# Mutating a minibinder against a Legionella F-box protein

The target is an F-box protein from Legionella.

Target sequence: MSFYTLPEETLLGIFKLLNTKTLARTAQTCHFFNRLANDKTLDLAKGKQARLKNQLRGDLMVAARHNDLDTVKTILAKDIIDPTDASTSIVGKTPLHAALEGRAYKTAAYLWRNYSFDPNLKDYYQSSPISILQERSRKMGLTPKERKQIESLLTLMTENQAGCHKCIVS

Starting binder: SNEEKFILYMIVFNNSHEYLKKASEAGMSKEKLKEIASGMEERLEKLSKYVKGEISEEELKKN

A model of the two together, with the target as the first chain:
């Protein structure tokens, strides 16, 4: 089995992560890879940048889960990561999923207000940002503070406004 | 090289992602998905450390 049996979009994503030297060697092995290596959307000098971007995506997920809003802001201020992209998780999660799973309500509110998350986006466990909050709201033993935080977020995420609508029909 | 290590990481990542996506679409239970994904996430975490030079190849191969 070879790389050219993979979808072109998948192979292009891999090529964007390679440095110049590795990509040139790959292009020499196959005509298909040669065409991809010459695609102007590939930045052959960004191999180190691609590794940094991958590290920051992991750090963002951890920071979101632990309610480390300062770290979340620092990472996102670099303006190189789209936090709404669930394909960066093998289980289809965004940092918003991670924040809610970690009871990181301050961070979840920040993410929601500053980025266009789909509140109904299901991860591979069929959990969405809304469903995580709804399931938690039904549990006994929540403090009044946590219950209020959950209800505030649910209200925020279920309100629809023109220009803020992110229900995606595929 | 570090580039080769990162290519390995991305191959394992993409294979893990595609497997879990297809298993979810096929209706695999949440308990089974979590079990498999947890093992995959542990492997990816060790590979990430290996790519960063935080662990050696010998440490990568240990349990």

All structures and binding effects described here come from computation rather than measurement.

(1) The first mutant combines Ile7Asn, Ser16Asn and Leu20Glu in the binder's first helix. Against the starting design, which is the initial baseline, the predicted effect is strongly negative. Originally, Ile7 rests against target Leu18, Ser16 against target Ile90, and Leu20 against target Ile90 and Tyr124. The mutant cannot be placed reliably, so its contacts are unknown. Burying amides and a carboxylate against these largely nonpolar side chains is probably costly, though no one mutation can be blamed.

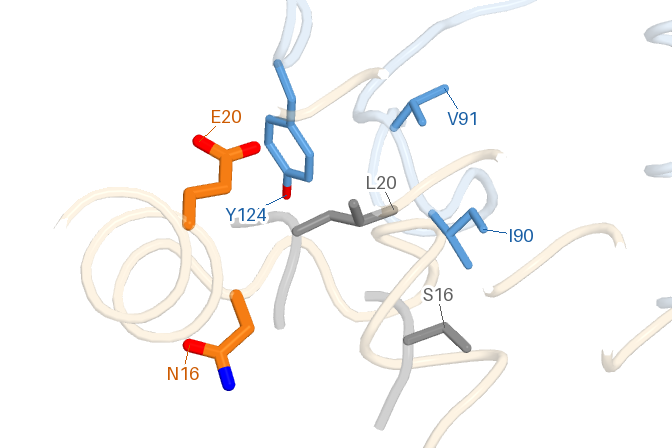
Leu20Glu and Ser16Asn overlaid on the baseline pose, with old side chains in gray, new ones in orange, and target Ile90, Val91 and Tyr124 in blue. These views use one predicted model apiece and draw its polar contacts as dashes; some don't hold up in repeat predictions, and the text doesn't count them.

(2) Glu3Asp, Lys21Arg and Glu41Lys together have a large negative predicted effect. In the baseline, Glu3 forms a salt bridge with target Arg51, Lys21 lies against target Tyr124, and Glu41, in the second helix, meets target Ile90. No dependable binding mode emerges for the mutant. The charge reversal at position 41 is the most drastic chemical change, but this comparison cannot separate it from the other two.

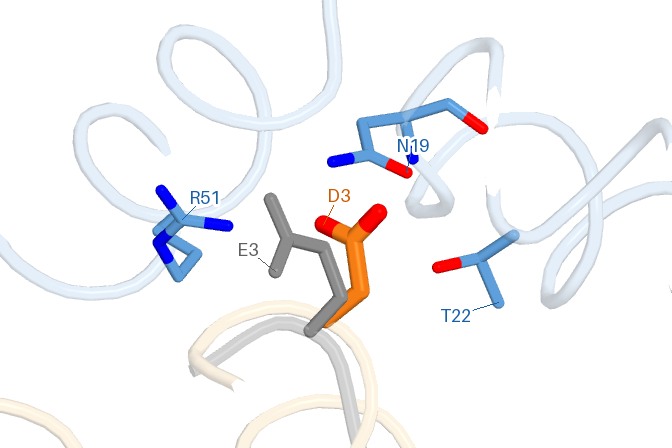
Glu3Asp overlaid on the baseline pose beside target Asn19, Thr22 and Arg51.

(3) Phe13Leu and His17Leu replace two rings in the first helix, and the predicted effect is sharply negative. Phe13 normally covers target Thr88, Ser89 and Ile90, while His17 touches target Ile90 and Tyr124 and hydrogen bonds to the latter. Leucine offers neither a flat face nor a polar group, which may be why the binder's placement becomes uncertain.

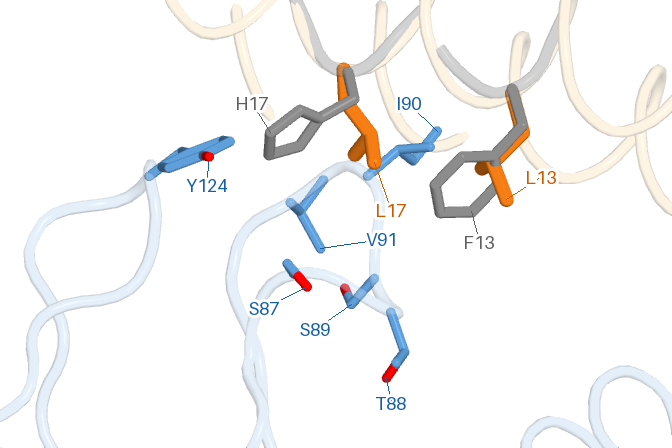
Phe13Leu and His17Leu on the baseline pose, with target Ser87 through Val91 and Tyr124.

(4) For Ile7Ala, Met40Phe and Lys62Pro, the predicted effect is positive. Shortening residue 7 removes its contact with target Leu18. Phe40, in the second helix, only grazes target Ile90, as methionine does, and loop residue 62 has no consistent partner in either form. The binder shifts, bringing its Ile11 against target Ile14. These contacts do not clearly explain the gain, and all three mutations enter the baseline together.

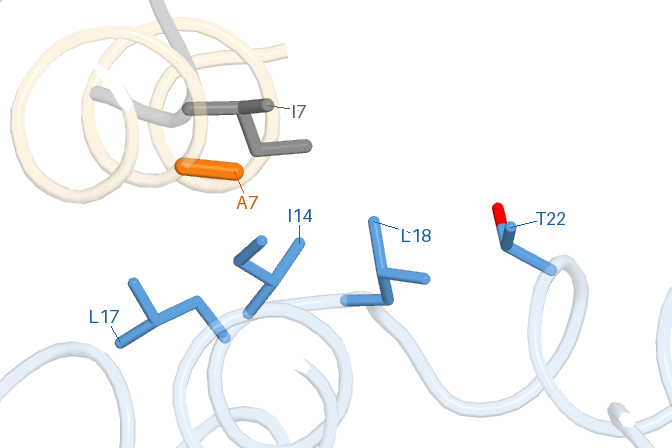
Ile7Ala with target Ile14, Leu17, Leu18 and Thr22.

(5) His17Met alone has a strongly negative predicted effect. The histidine's contacts with target Ile90 and Tyr124 give way to a complex too uncertain to interpret. Methionine supplies nonpolar surface but cannot reproduce the ring's shape and is a poor substitute in the hydrogen bond to target Tyr124. Position 17 therefore seems to need more than hydrophobic bulk.

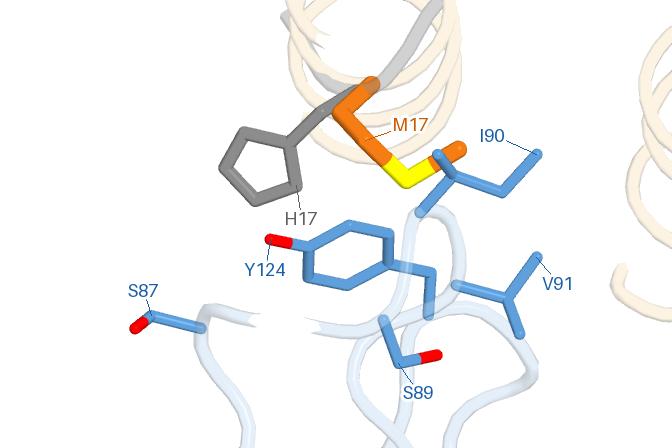
His17Met on the baseline pose, among target Ser87, Ser89, Ile90, Val91 and Tyr124.

(6) The next mutant carries Met10Phe, Lys34Arg and Glu41Asp, and its predicted effect is negative by a wide margin. In the baseline, Met10 has no regular partner, Lys34 leans on target Tyr125, and Glu41 on target Ile90. The mutant finds no credible pose. Preserving charge does not preserve shape: aspartate has less reach than glutamate, and arginine a broader tip than lysine. Either change, or the new ring at position 10, could be responsible.

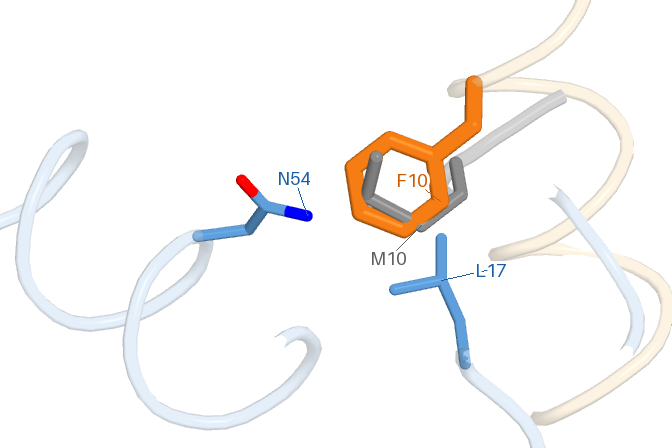
Met10Phe with target Leu17 and Asn54.

(7) With Glu41Ile as the sole mutation, the predicted effect is strongly negative. Glutamate lies against target Ile90, so a hydrophobic replacement might seem suitable, yet the mutant has no well-defined position on the target. Glutamate may be useful because its methylene groups can touch the isoleucine while its charge stays in water. A need for that particular length and charge would also fit the lysine and aspartate mutants.

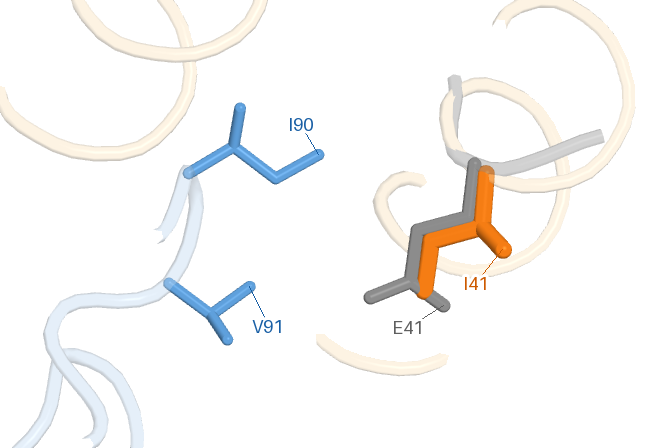
Glu41Ile on the baseline pose, next to target Ile90 and Val91.

(8) Leu20Met and Lys30Arg, one in each helix, give a positive predicted effect. Leu20 touches only target Ile90 in this baseline, whereas the longer, more flexible methionine also reaches target Tyr124 as the binder shifts. Arg30 keeps lysine's contact with target Tyr125 and adds a hydrogen bond to that residue's backbone. Both plausibly improve the fit to this target loop, and both are carried forward.

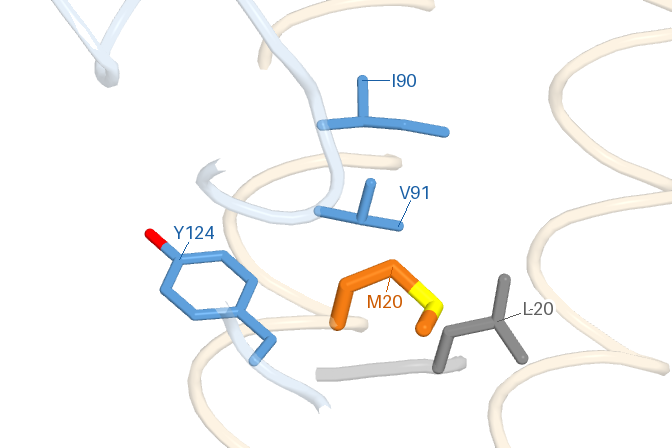
Leu20Met with target Ile90, Val91 and Tyr124.

(9) Tyr50Trp enlarges a ring in the second helix, with an essentially neutral predicted effect. Neither side chain makes lasting contact with the target, which probably explains the indifference. The binder moves somewhat and its Leu8 leaves target Ile14, at no evident net cost. The baseline keeps tyrosine.

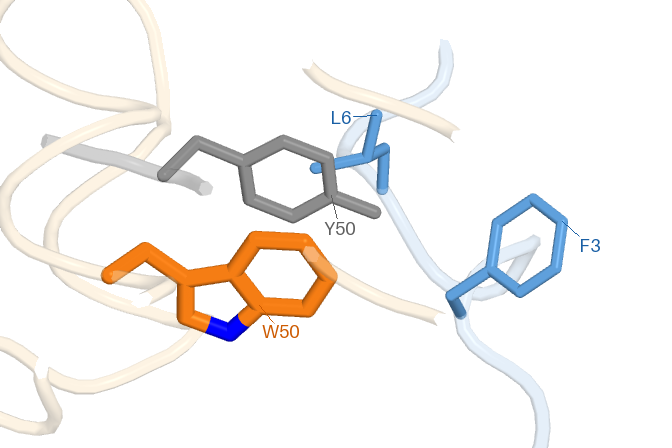
Tyr50Trp with target Phe3 and Leu6.

(10) When Asn2Asp is paired with Lys21Gln, the predicted effect is negative. Despite a shift in pose, residue 2 still just brushes target Arg51 and residue 21 still lies against target Tyr124, so the contacts offer no explanation. Both mutations lower the binder's net charge, but whether that matters is unresolved. Neither is kept.

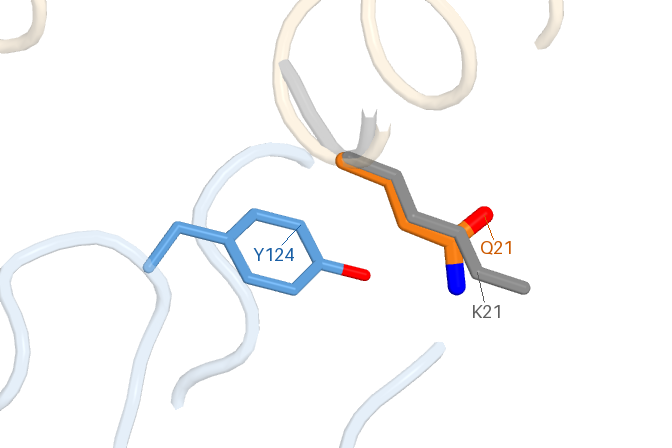
Lys21Gln beside target Tyr124, with the baseline binder overlaid on the mutant's pose.

(11) Asn2Gln, Asn14Leu and Leu60Ala produce a positive predicted effect. Residue 2 remains at the fringe of target Arg51, residue 14 has no persistent contact before or after, and loop residue 60 gives up a faint touch on target Phe15. The pose adjusts, separating binder Leu8 from target Ile14. No new contact accounts for the gain, although glutamine and leucine favor helices more than asparagine does and may steady the first helix. All three join the baseline.

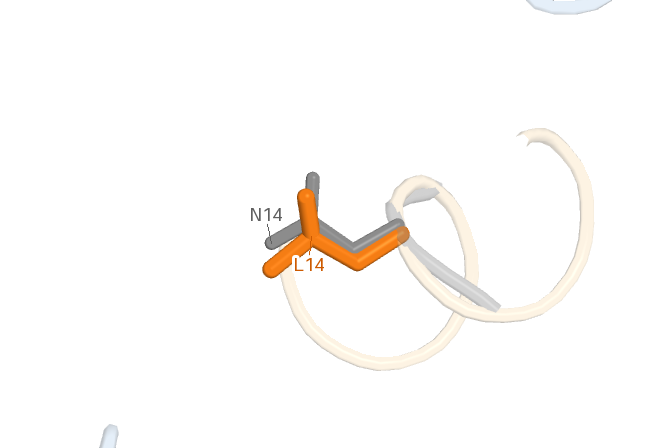
Asn14Leu with the earlier binder overlaid on the mutant's pose, and no target residue near enough to draw.

(12) Met10Leu leaves the prediction about unchanged. Neither hydrophobic side chain engages the target consistently in this comparison. A shift in pose costs binder Arg30 a hydrogen bond that it makes to target Ser127 in the current baseline, suggesting that this bond is not decisive. Methionine stays.

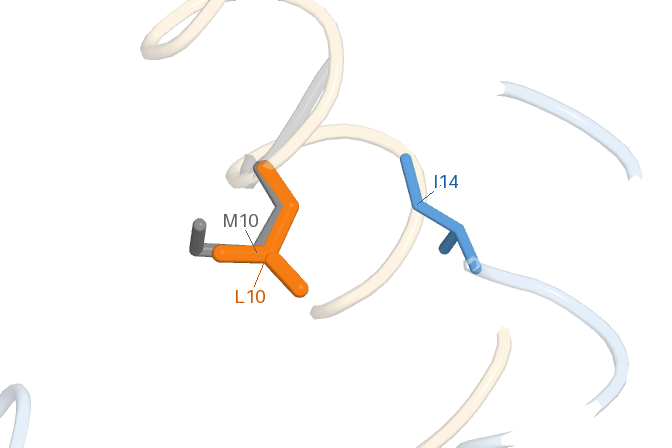
Met10Leu near target Ile14, with the baseline binder overlaid on the mutant's pose.

(13) The predicted effect of Tyr9Ile, in the first helix, is strongly negative. Tyrosine rests against target Asn54, whereas isoleucine meets target Phe3 in a different binding arrangement. A flat ring can lie along an amide in a way that a short, branched side chain cannot, so Tyr9 may help set the binder's orientation. It is retained.

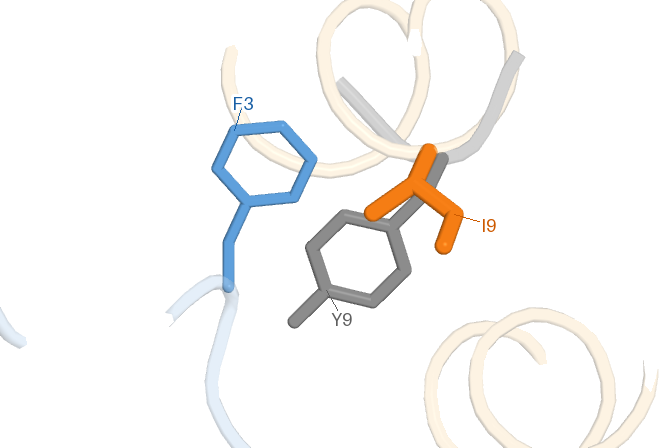
Tyr9Ile near target Phe3, with the baseline binder overlaid on the mutant's pose.

(14) Combining Tyr9Trp, Ser16Ala and Arg30Met has a large negative predicted effect. In the baseline, Tyr9 contacts target Asn54 and Ser16 contacts target Ile90, while Arg30 lies along target Tyr125 and hydrogen bonds to its backbone and to target Ser127. The mutant yields no trustworthy pose. Methionine cannot donate those bonds, but the bulkier ring or the missing serine hydroxyl could also contribute. The baseline stands.

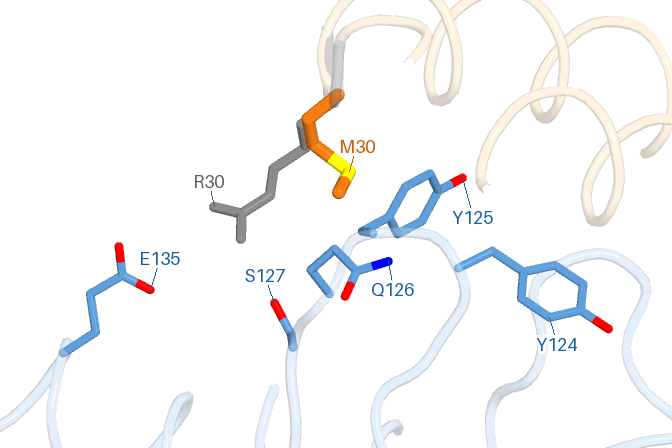
Arg30Met on the baseline pose, with target Tyr124 through Ser127 and Glu135.

(15) For His17Lys with Tyr19Phe, the predicted effect is heavily negative. Tyr19 has no stable target contact to lose, whereas His17 spans target Ile90 and Tyr124 and hydrogen bonds to the tyrosine. The mutant's placement is unresolved. Given the result of His17Met, position 17 is the likelier cause: lysine can donate hydrogen bonds, but it is charged and lacks the compact ring. Neither mutation is adopted.

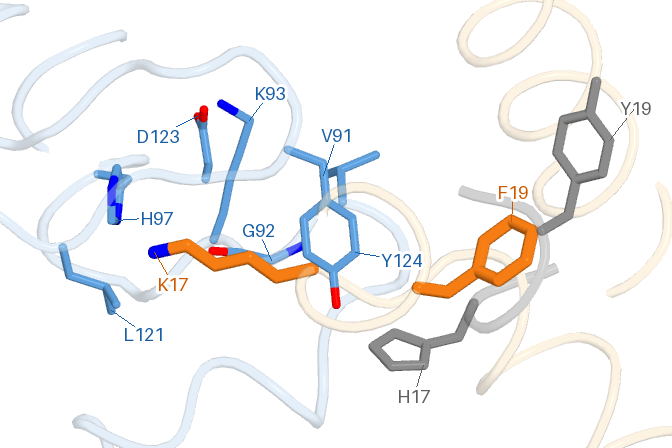
His17Lys and Tyr19Phe on the baseline pose, with target residues including Val91, Lys93, His97 and Tyr124.

(16) Glu3Asp, now made alone, has a positive predicted effect. In this baseline Glu3 scarcely reaches target Arg51. With aspartate the binder shifts, regains the salt bridge and adds a hydrogen bond to the backbone of target Gly47. The shorter side chain apparently positions its carboxylate to serve both partners, and it is kept. Its earlier appearance in mutant 2 shows that a poor combination can contain a mutation that is useful in another setting.

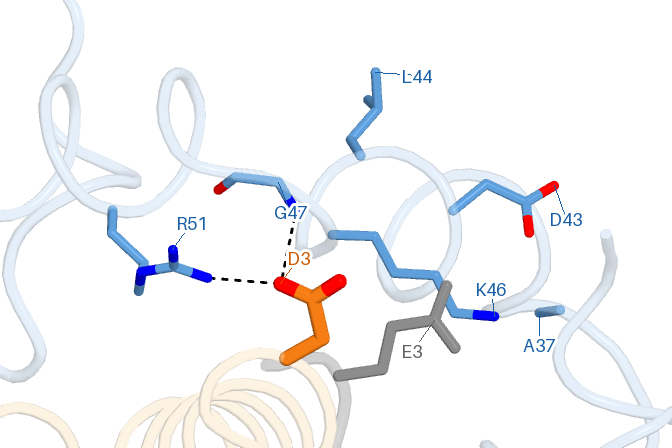
Glu3Asp with target residues including Lys46, Gly47 and Arg51.

(17) Lys34Trp puts a large ring in the second helix, and the predicted effect is strongly negative. Both side chains contact target Tyr125, but the binder moves. Its Glu4, Ala7 and Leu14 gain contacts with target Thr22, Leu18 and Ile14, respectively. Meanwhile Asp3 loses its hydrogen bond to target Gly47, Phe6 leaves target Ala45, and Arg30 no longer lies along target Tyr125. The added bulk seems to trade valuable contacts for poorer ones, and lysine is retained.

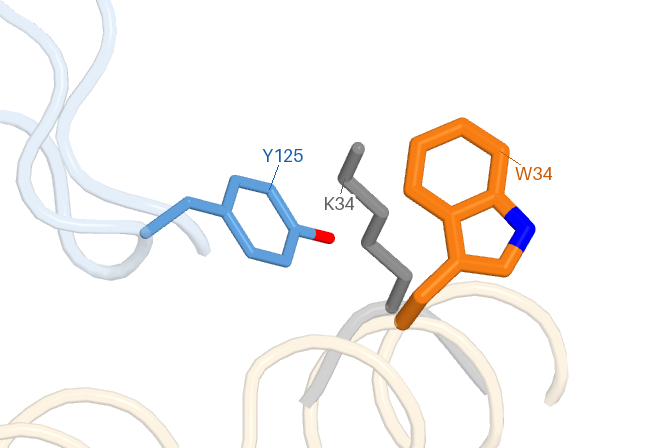
Lys34Trp beside target Tyr125, with the baseline binder overlaid on the mutant's pose.

The best design is mutant 16, which carries Asn2Gln, Glu3Asp, Ile7Ala, Asn14Leu, Leu20Met, Lys30Arg, Met40Phe, Leu60Ala and Lys62Pro. It is predicted to be far better than the starting binder, and its interface is modelled with confidence.

Final binder: SQDEKFALYMIVFLNSHEYMKKASEAGMSREKLKEIASGFEERLEKLSKYVKGEISEEEAKPN

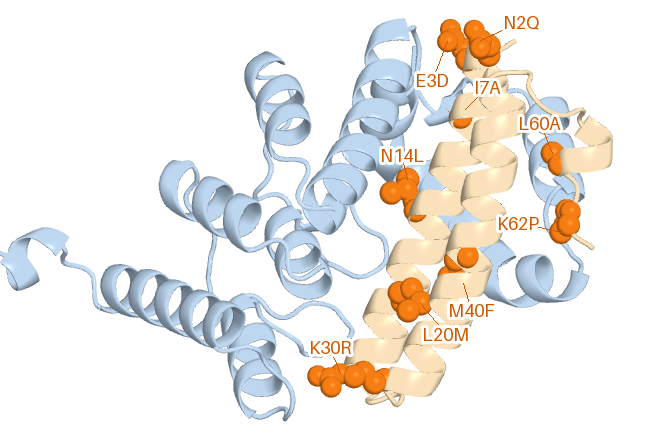
The final complex, with the target in pale blue, the binder in pale orange, and side chains that differ from the start as orange spheres.

The predictions favor a binder that fits closely around target Ile90, Tyr124 and Tyr125. Binder Phe13, Ser16, His17, Met20, Phe40 and Leu44 surround the isoleucine with mostly nonpolar surface. His17, a ring that also hydrogen bonds, is the best-supported requirement. Binder Lys21 and Ser24 help hold target Tyr124, while Arg30, Leu33 and Lys34 meet target Tyr125. A flexible hydrophobic residue at position 20 and a long hydrogen bond donor at 30 are favored as a pair. Toward the binder's amino terminus, the preferred pattern is a short acid at 3 for target Gly47 and Arg51, with Phe6 and Tyr9 against the target helix bearing Asn54.

The predictions argue against replacing His17, against isoleucine at 9 and against tryptophan at 34. They also favor keeping Glu41, even though it is not among the final model's main contacts. Larger or more polar groups at 16 and an acid at 20 are suspect, though only as part of a combined mutant. Conservative exchanges such as leucine at 10 or tryptophan at 50 appear tolerated but bring no predicted gain.